The starting design is a nanobody aimed at the bacterial pilus assembly protein PilZ, and it sits mostly against the target's β-strands, using all three CDRs and part of its framework.

Target: MAEKRNINRYRKRLQLRFGENGPAHMAFTEDISESGLFIRTSRVYPPNTNLEIELLSIEDDELVNMKGVVMWAKAVPSALLRTAKKSGMGVKITNITSGEECYNKLLD

Starting nanobody: QVQLQESGGGLVQAGGSLRLSCAASGSIPIIDLVTWYRQAPGKQREWVATMTPKGRKNYASSVEGRFTLSRDNAKNTVYLQMNSLKPEDTAVYYCNLTADEKEYWGQGTQVTVSS

Computed backbone of the complex, before any changes:
């Protein structure tokens, strides 16, 4: 029996850091959901890359620490950056290591 | 615009301590995050520590328990206290601020830890 998933995505621009060996690179989200993030960045990793993520909640003055995996990556050539197309990564959240309650409050 | 200047680097023996400073000047906006990075020769830049506006702190596992962030709001200065230094801590240390959705970098300060 397959379980139906209803994943809402919320368009939010939240500051974060991400990277393979610690959250070294700054970027912003395009949207967030219960299970994932769209990270808008020209610094993309290939699918199946494991990431460490540090997301800032300004309202709660809290850092949400997460682990995720890159599900898709889109690199937009610099000649196209002035169009509506955006470089970025879809990241599946594999674990929220701290700040889960804070993250859940952002899903609105 | 914001200008950042790191200071406090230098040569120190293993087990020693240094305190790095990051002084912000100019038209200082509301600061979102203060972050320290480091880069050793031939390696990628590595995240070290992050502090939120109200002082919540996050550290890389390699430095936790040895490094401490703090700040002096009256001086617009952030500090990185580095204790129990190891040769592996040798790097150029960079202060980074994010404010008003913009990122600002200092020029870096060299820390060298001899064995």

Numbering runs sequentially along each chain, not by an antibody scheme. All structures and effects on binding here are computed, not measured.

The binder's CDR3 meets the target's Arg13, Gln15, Arg17, Met26 and Phe28, while CDR2 lies along Glu54, Asp61, Leu63 and Asn65. Leu33 in CDR1 rests on target Leu56, and framework residues Tyr37 and Trp47 reach the target around Pro23 and Ala24. Each trial builds on the best design so far, the baseline.

With D32E+T98V installed, the nanobody is predicted to be an inferior binder. In the baseline, CDR1 Asp32 only grazes target Gln15, Leu56 and Ile58, while CDR3 Thr98 hydrogen bonds to Gln15. Valine lacks the hydroxyl for that bond, but the variant has no reliable pose and neither change can be blamed alone.

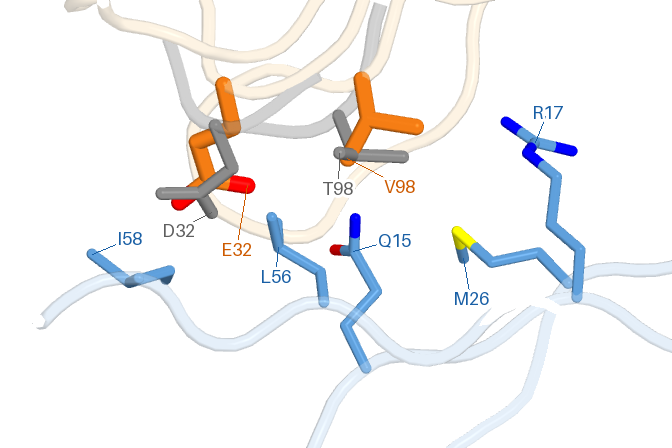
D32E+T98V near target Gln15, Arg17 and Leu56, with old side chains gray, new ones orange and target residues blue. These views use one predicted model apiece and draw its polar contacts as dashes; the description keeps to bonds found in a majority of the models.

Variant D32S comes out as affinity-lowering in the prediction. Serine removes the charge and makes no consistent target contact, and binder Thr98 switches its hydrogen bond from target Gln15 to Arg17. Asp32 may therefore help position its neighbours.

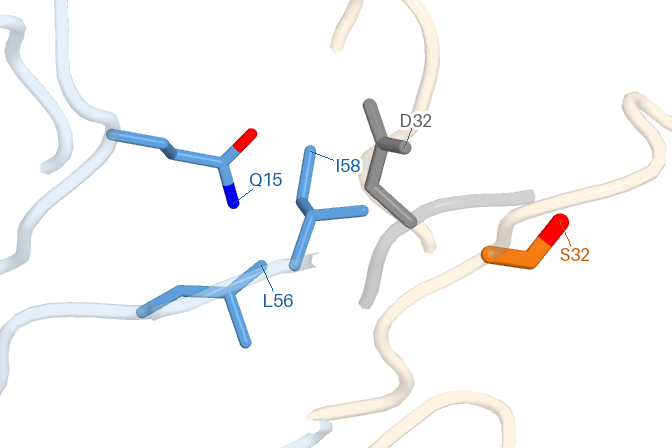
D32S beside target Gln15, Leu56 and Ile58.

T98S helps predicted binding. Serine keeps the hydrogen bond to target Gln15, and over in CDR2, binder Arg56 gains a salt bridge to target Glu62. Shedding a methyl while keeping the hydroxyl may let the nanobody settle more comfortably. T98S joins the baseline.

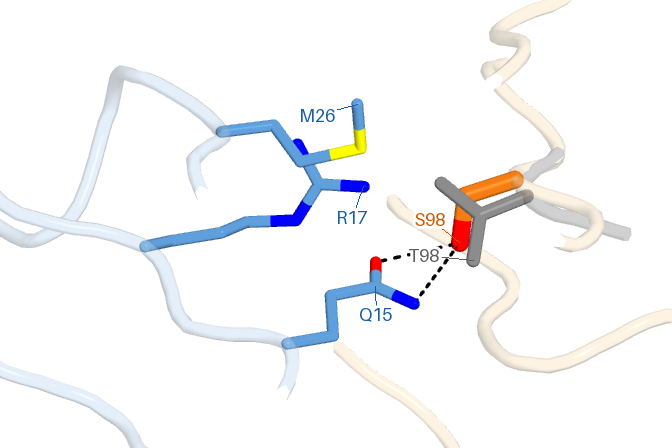
T98S with target Gln15, Arg17 and Met26.

Modelled engagement of the target wanes sharply with E101Q+E103D. In the baseline, these CDR3 glutamates form salt bridges with target Arg13 and Arg17 and lie against Phe28 and Met26, respectively. One change removes a charge and the other shortens the reach, so both bridges are plausibly at risk. No dependable pose emerges.

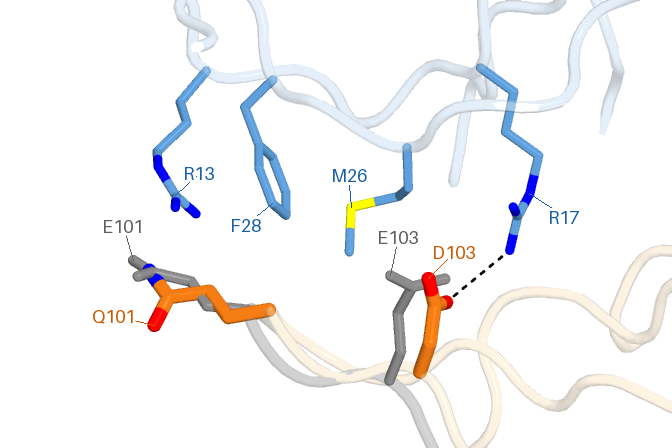
E101Q+E103D with target Arg13, Arg17, Met26 and Phe28.

After E101L, predicted binding moves steeply downward, and the placement becomes uncertain. Leucine could in principle cover target Phe28, but it cannot pair with Arg13 as glutamate does. That suggests hydrophobic contact alone is not enough here.

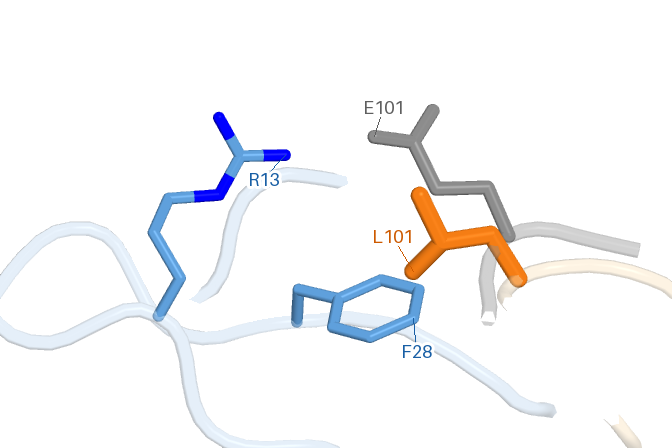
E101L next to target Arg13 and Phe28.

Carrying S98R+E101R, the nanobody is expected to be a far poorer binder. The serine that bonds to target Gln15 and the glutamate that pairs with Arg13 both become long, positive side chains facing an already positive patch. Repulsion and crowding are likely, though there is no trustworthy pose to check.

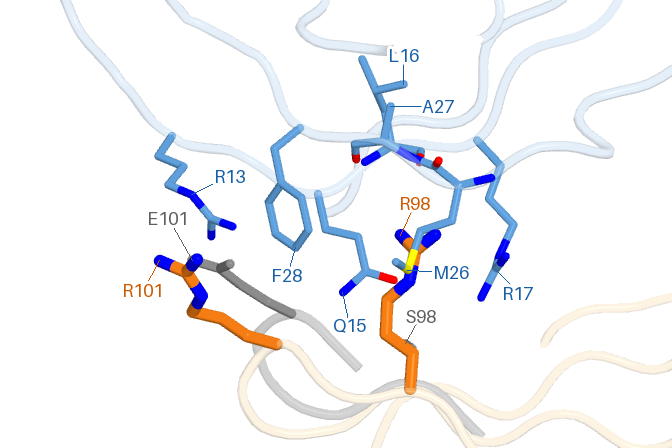
S98R+E101R laid onto the earlier design's pose, near target Arg13, Gln15, Arg17 and Phe28.

Variant T50I+E101H is predicted to be strongly affinity-lowering. Isoleucine cannot make the hydrogen bond from CDR2 Thr50 to target Glu54, and histidine offers no negative charge to Arg13. The model cannot dock the variant with confidence, and either loss could be responsible.

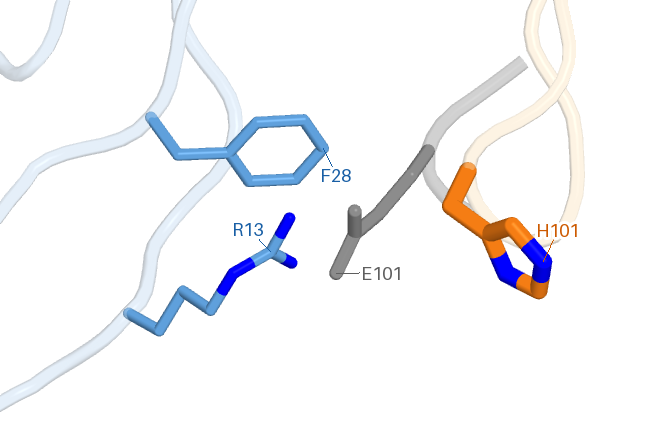
E101H laid onto the earlier design's pose, beside target Arg13 and Phe28.

T52L hurts computed binding badly and leaves no settled pose. CDR2 Thr52 hydrogen bonds to target Asp61 while resting on Leu63. Leucine might suit that hydrophobic neighbour, but it probably pays for adding bulk and leaving the carboxylate without this partner.

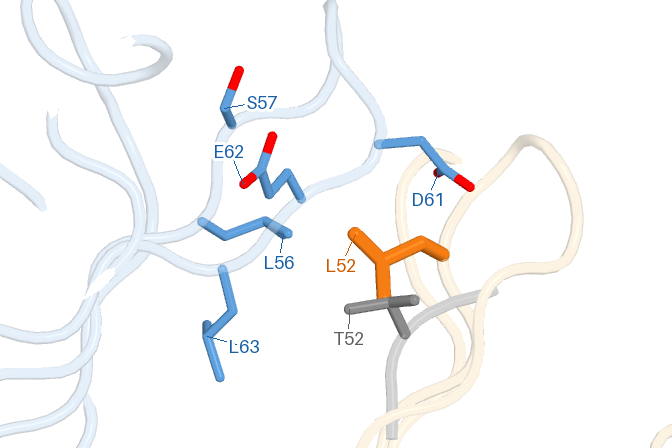
T52L among target Leu56, Asp61, Glu62 and Leu63.

With D100W, predicted engagement persists essentially unchanged. CDR3 Asp100 only brushes target Phe28, and even tryptophan merely skims Phe28 and Gln15, while binder Glu101 stops packing against target Arg13. The ring seems to find little to bury, and the baseline keeps its aspartate.

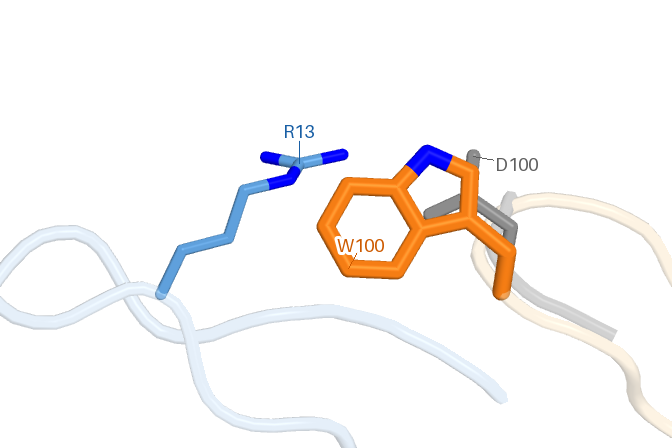
D100W with target Arg13.

Per the model, binding after D32N moves far downward, with no convincing pose. Asparagine is nearly the shape of aspartate but neutral, which hints that the charge matters. The faint contacts of Asp32 with target Gln15, Leu56 and Ile58 do not explain so large a drop.

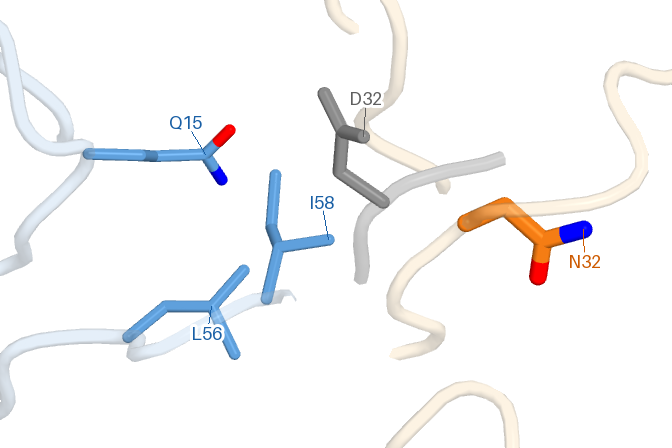
D32N near target Gln15, Leu56 and Ile58.

With P53A installed, the nanobody is predicted to be a superior binder. CDR2 Pro53 hardly reaches target Asp61, whereas alanine hydrogen bonds to it through the backbone. Proline has no backbone NH, so freeing that donor beside a carboxylate is a likely reason. Binder Thr35 loses a hydrogen bond to target Arg17 and binder Trp47 comes off target Ala24, yet P53A is carried forward with T98S.

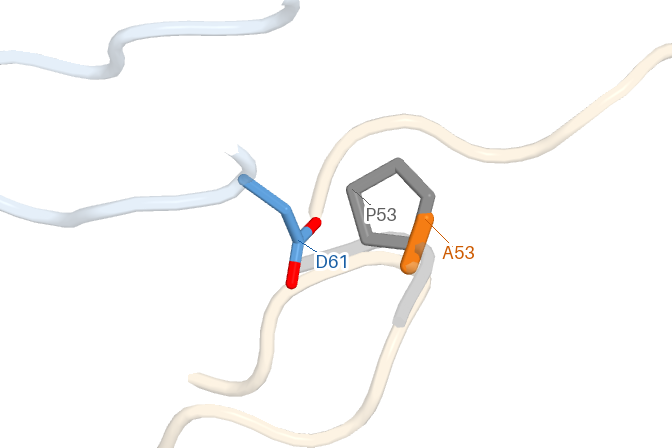
P53A beside target Asp61.

Variant L33I is computed to be affinity-lowering. Both side chains rest on target Leu56, and binder Thr35 even regains its bond to target Arg17. The contacts don't account for the loss, though a β-branched shape may fit less well.

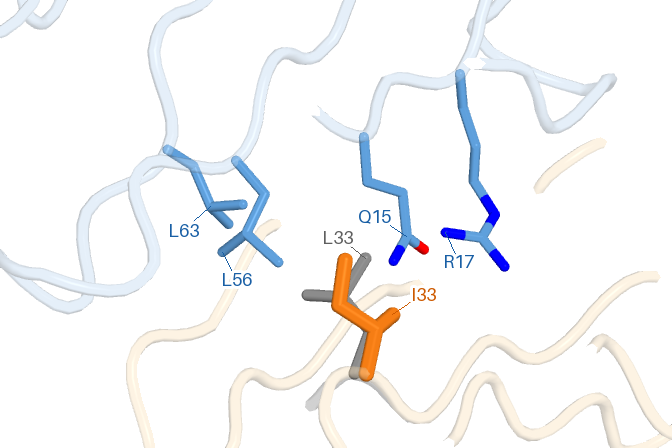
L33I with target Gln15, Arg17, Leu56 and Leu63.

S98N does heavy damage to predicted binding, and the pose becomes unreliable. An amide could in principle replace serine's hydrogen bond to target Gln15, but it is larger and has different geometry. Taken with serine's edge over threonine, this suggests a tight spot suited to a small hydroxyl.

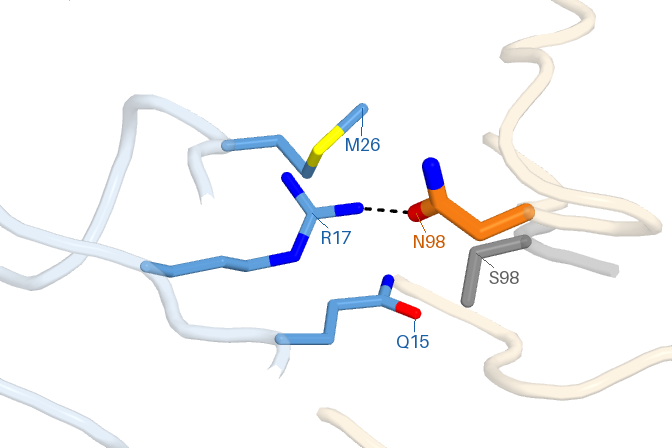
S98N near target Gln15, Arg17 and Met26.

Expected engagement by the D32G variant falls off sharply. Glycine makes no lasting target contact. Binder Trp47 returns to target Ala24, but binder Asn58 and Glu101 lose their packing on target Leu63 and Phe28, respectively. These scattered shifts again suggest that Asp32 supports the binding arrangement indirectly.

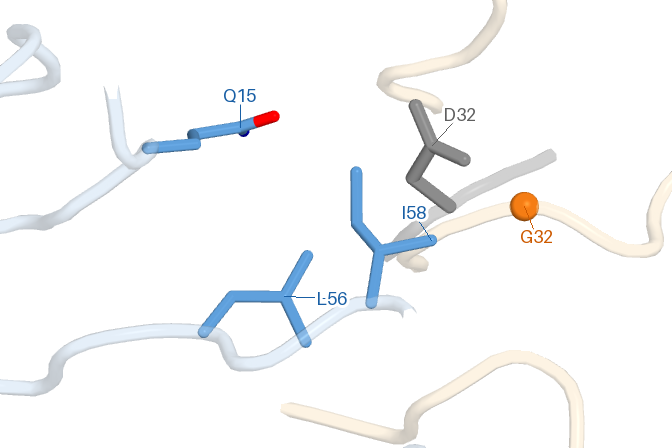
D32G near target Gln15, Leu56 and Ile58.

With T50I alone, modelled binding moves well downward, and no clear pose is found. Thr50 both lies against target Glu54 and hydrogen bonds to it, so isoleucine would put hydrocarbon against a carboxylate. This change is evidently harmful even without E101H.

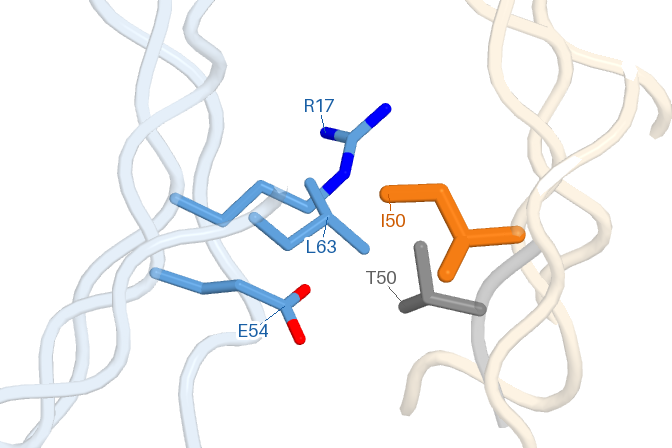
T50I with target Arg17, Glu54 and Leu63.

Given G55W, the nanobody is predicted to be a much weaker binder. Glycine and tryptophan alike make only glancing contact with target Asp61, so the contacts offer no explanation. The cost may lie in how CDR2 accommodates this particular side chain.

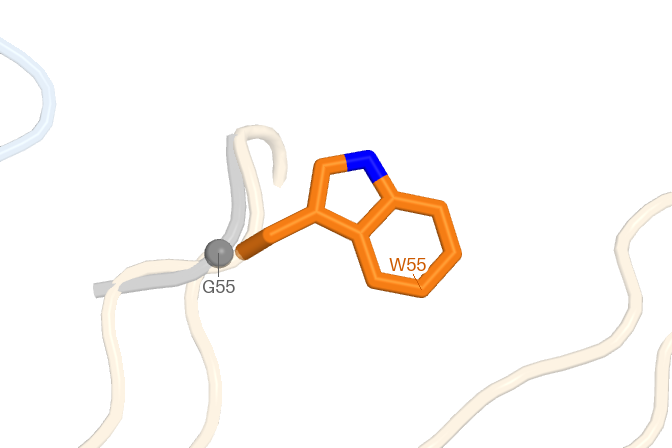
G55W, with no target residue close enough to be drawn.

Variant L33M+R56Y is strongly affinity-lowering according to the model. Methionine puts a more flexible chain where Leu33 rests on target Leu56, and tyrosine cannot keep the salt bridge from binder Arg56 to target Glu62. With two changes and no credible pose, the blame cannot be divided.

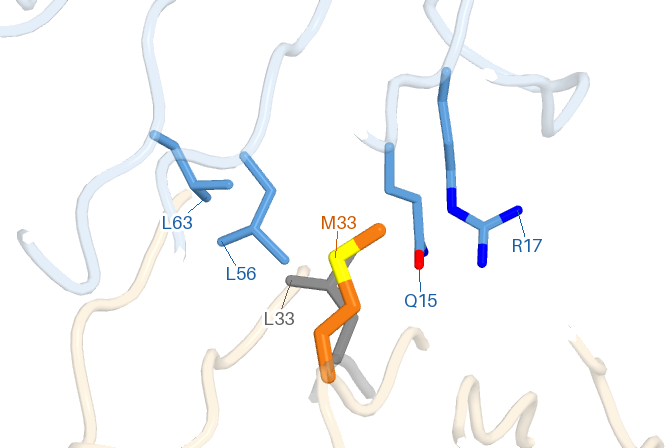
L33M near target Gln15, Arg17, Leu56 and Leu63.

T35Y+G55F improves predicted binding. CDR1 Thr35 scarcely reaches target Arg17, while tyrosine stretches far enough to lie against Arg17 and Pro23 and hydrogen bond to Glu54. Binder Phe55, like the glycine before it, only grazes target Asp61.

Nearby, binder Tyr37 moves its hydrogen bond from the backbone of target Ala24 to that of Pro23. Binder Thr50 picks up packing on target Leu63, and binder Arg56 bonds to the backbone of target Asp61. Tyr35 has the more visible role, but neither change is tested alone, and Phe55 shows that a ring at position 55 is not always ruinous. Both are kept.

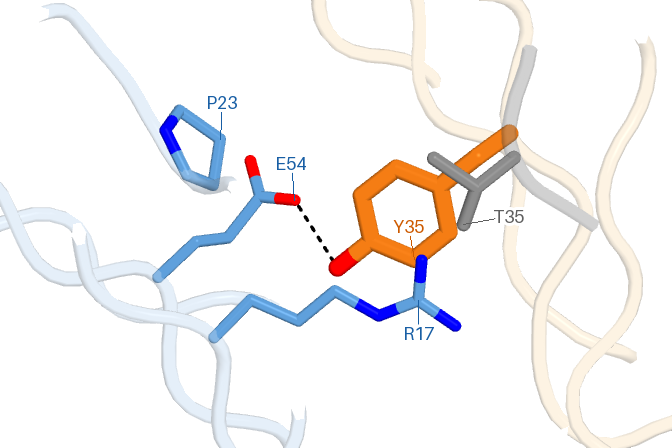
T35Y with target Arg17, Pro23 and Glu54.

The best design overall is T35Y+P53A+G55F+T98S. It is predicted to bind far better than the start, with a confidently modelled interface.

Final nanobody: QVQLQESGGGLVQAGGSLRLSCAASGSIPIIDLVYWYRQAPGKQREWVATMTAKFRKNYASSVEGRFTLSRDNAKNTVYLQMNSLKPEDTAVYYCNLSADEKEYWGQGTQVTVSS

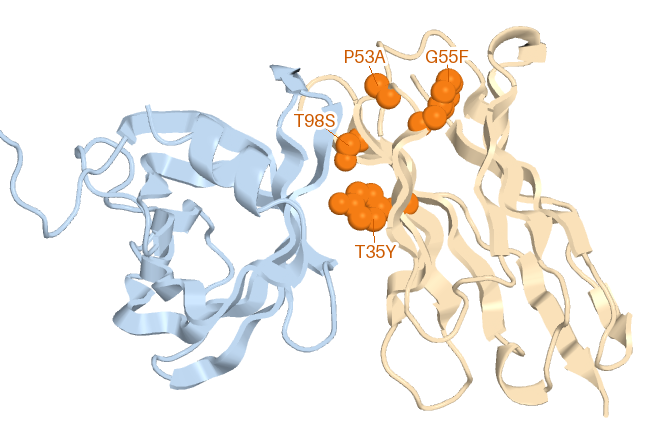
The whole final complex, with the target pale blue, the binder pale orange and the side chains that differ from the start as orange spheres.

For this target, the predictions favor matching two oppositely charged patches. The basic one, target Arg13 and Arg17, takes glutamates at binder positions 101 and 103, with the firmer evidence for 101. Beside them, a small hydroxyl at 98 bonds to target Gln15 and Arg17, supported at Arg17 by binder Tyr37 and Asn96.

The acidic patch, target Glu54 and Asp61, favors hydrogen bond donors: threonines at binder positions 50 and 52, Asn58, and a free backbone NH at 53. Between the patches, the preferred design has leucine at 33 on target Leu56 and tyrosine at 35 spanning Arg17, Pro23 and Glu54, the latter tested only alongside Phe55.

The predictions argue against removing the charge at binder position 101, putting larger hydrophobic residues at 50 or 52, enlarging 98, or placing tryptophan at 55. They also favor leaving Asp32 alone, a reminder that a residue with little target contact is not necessarily free to change.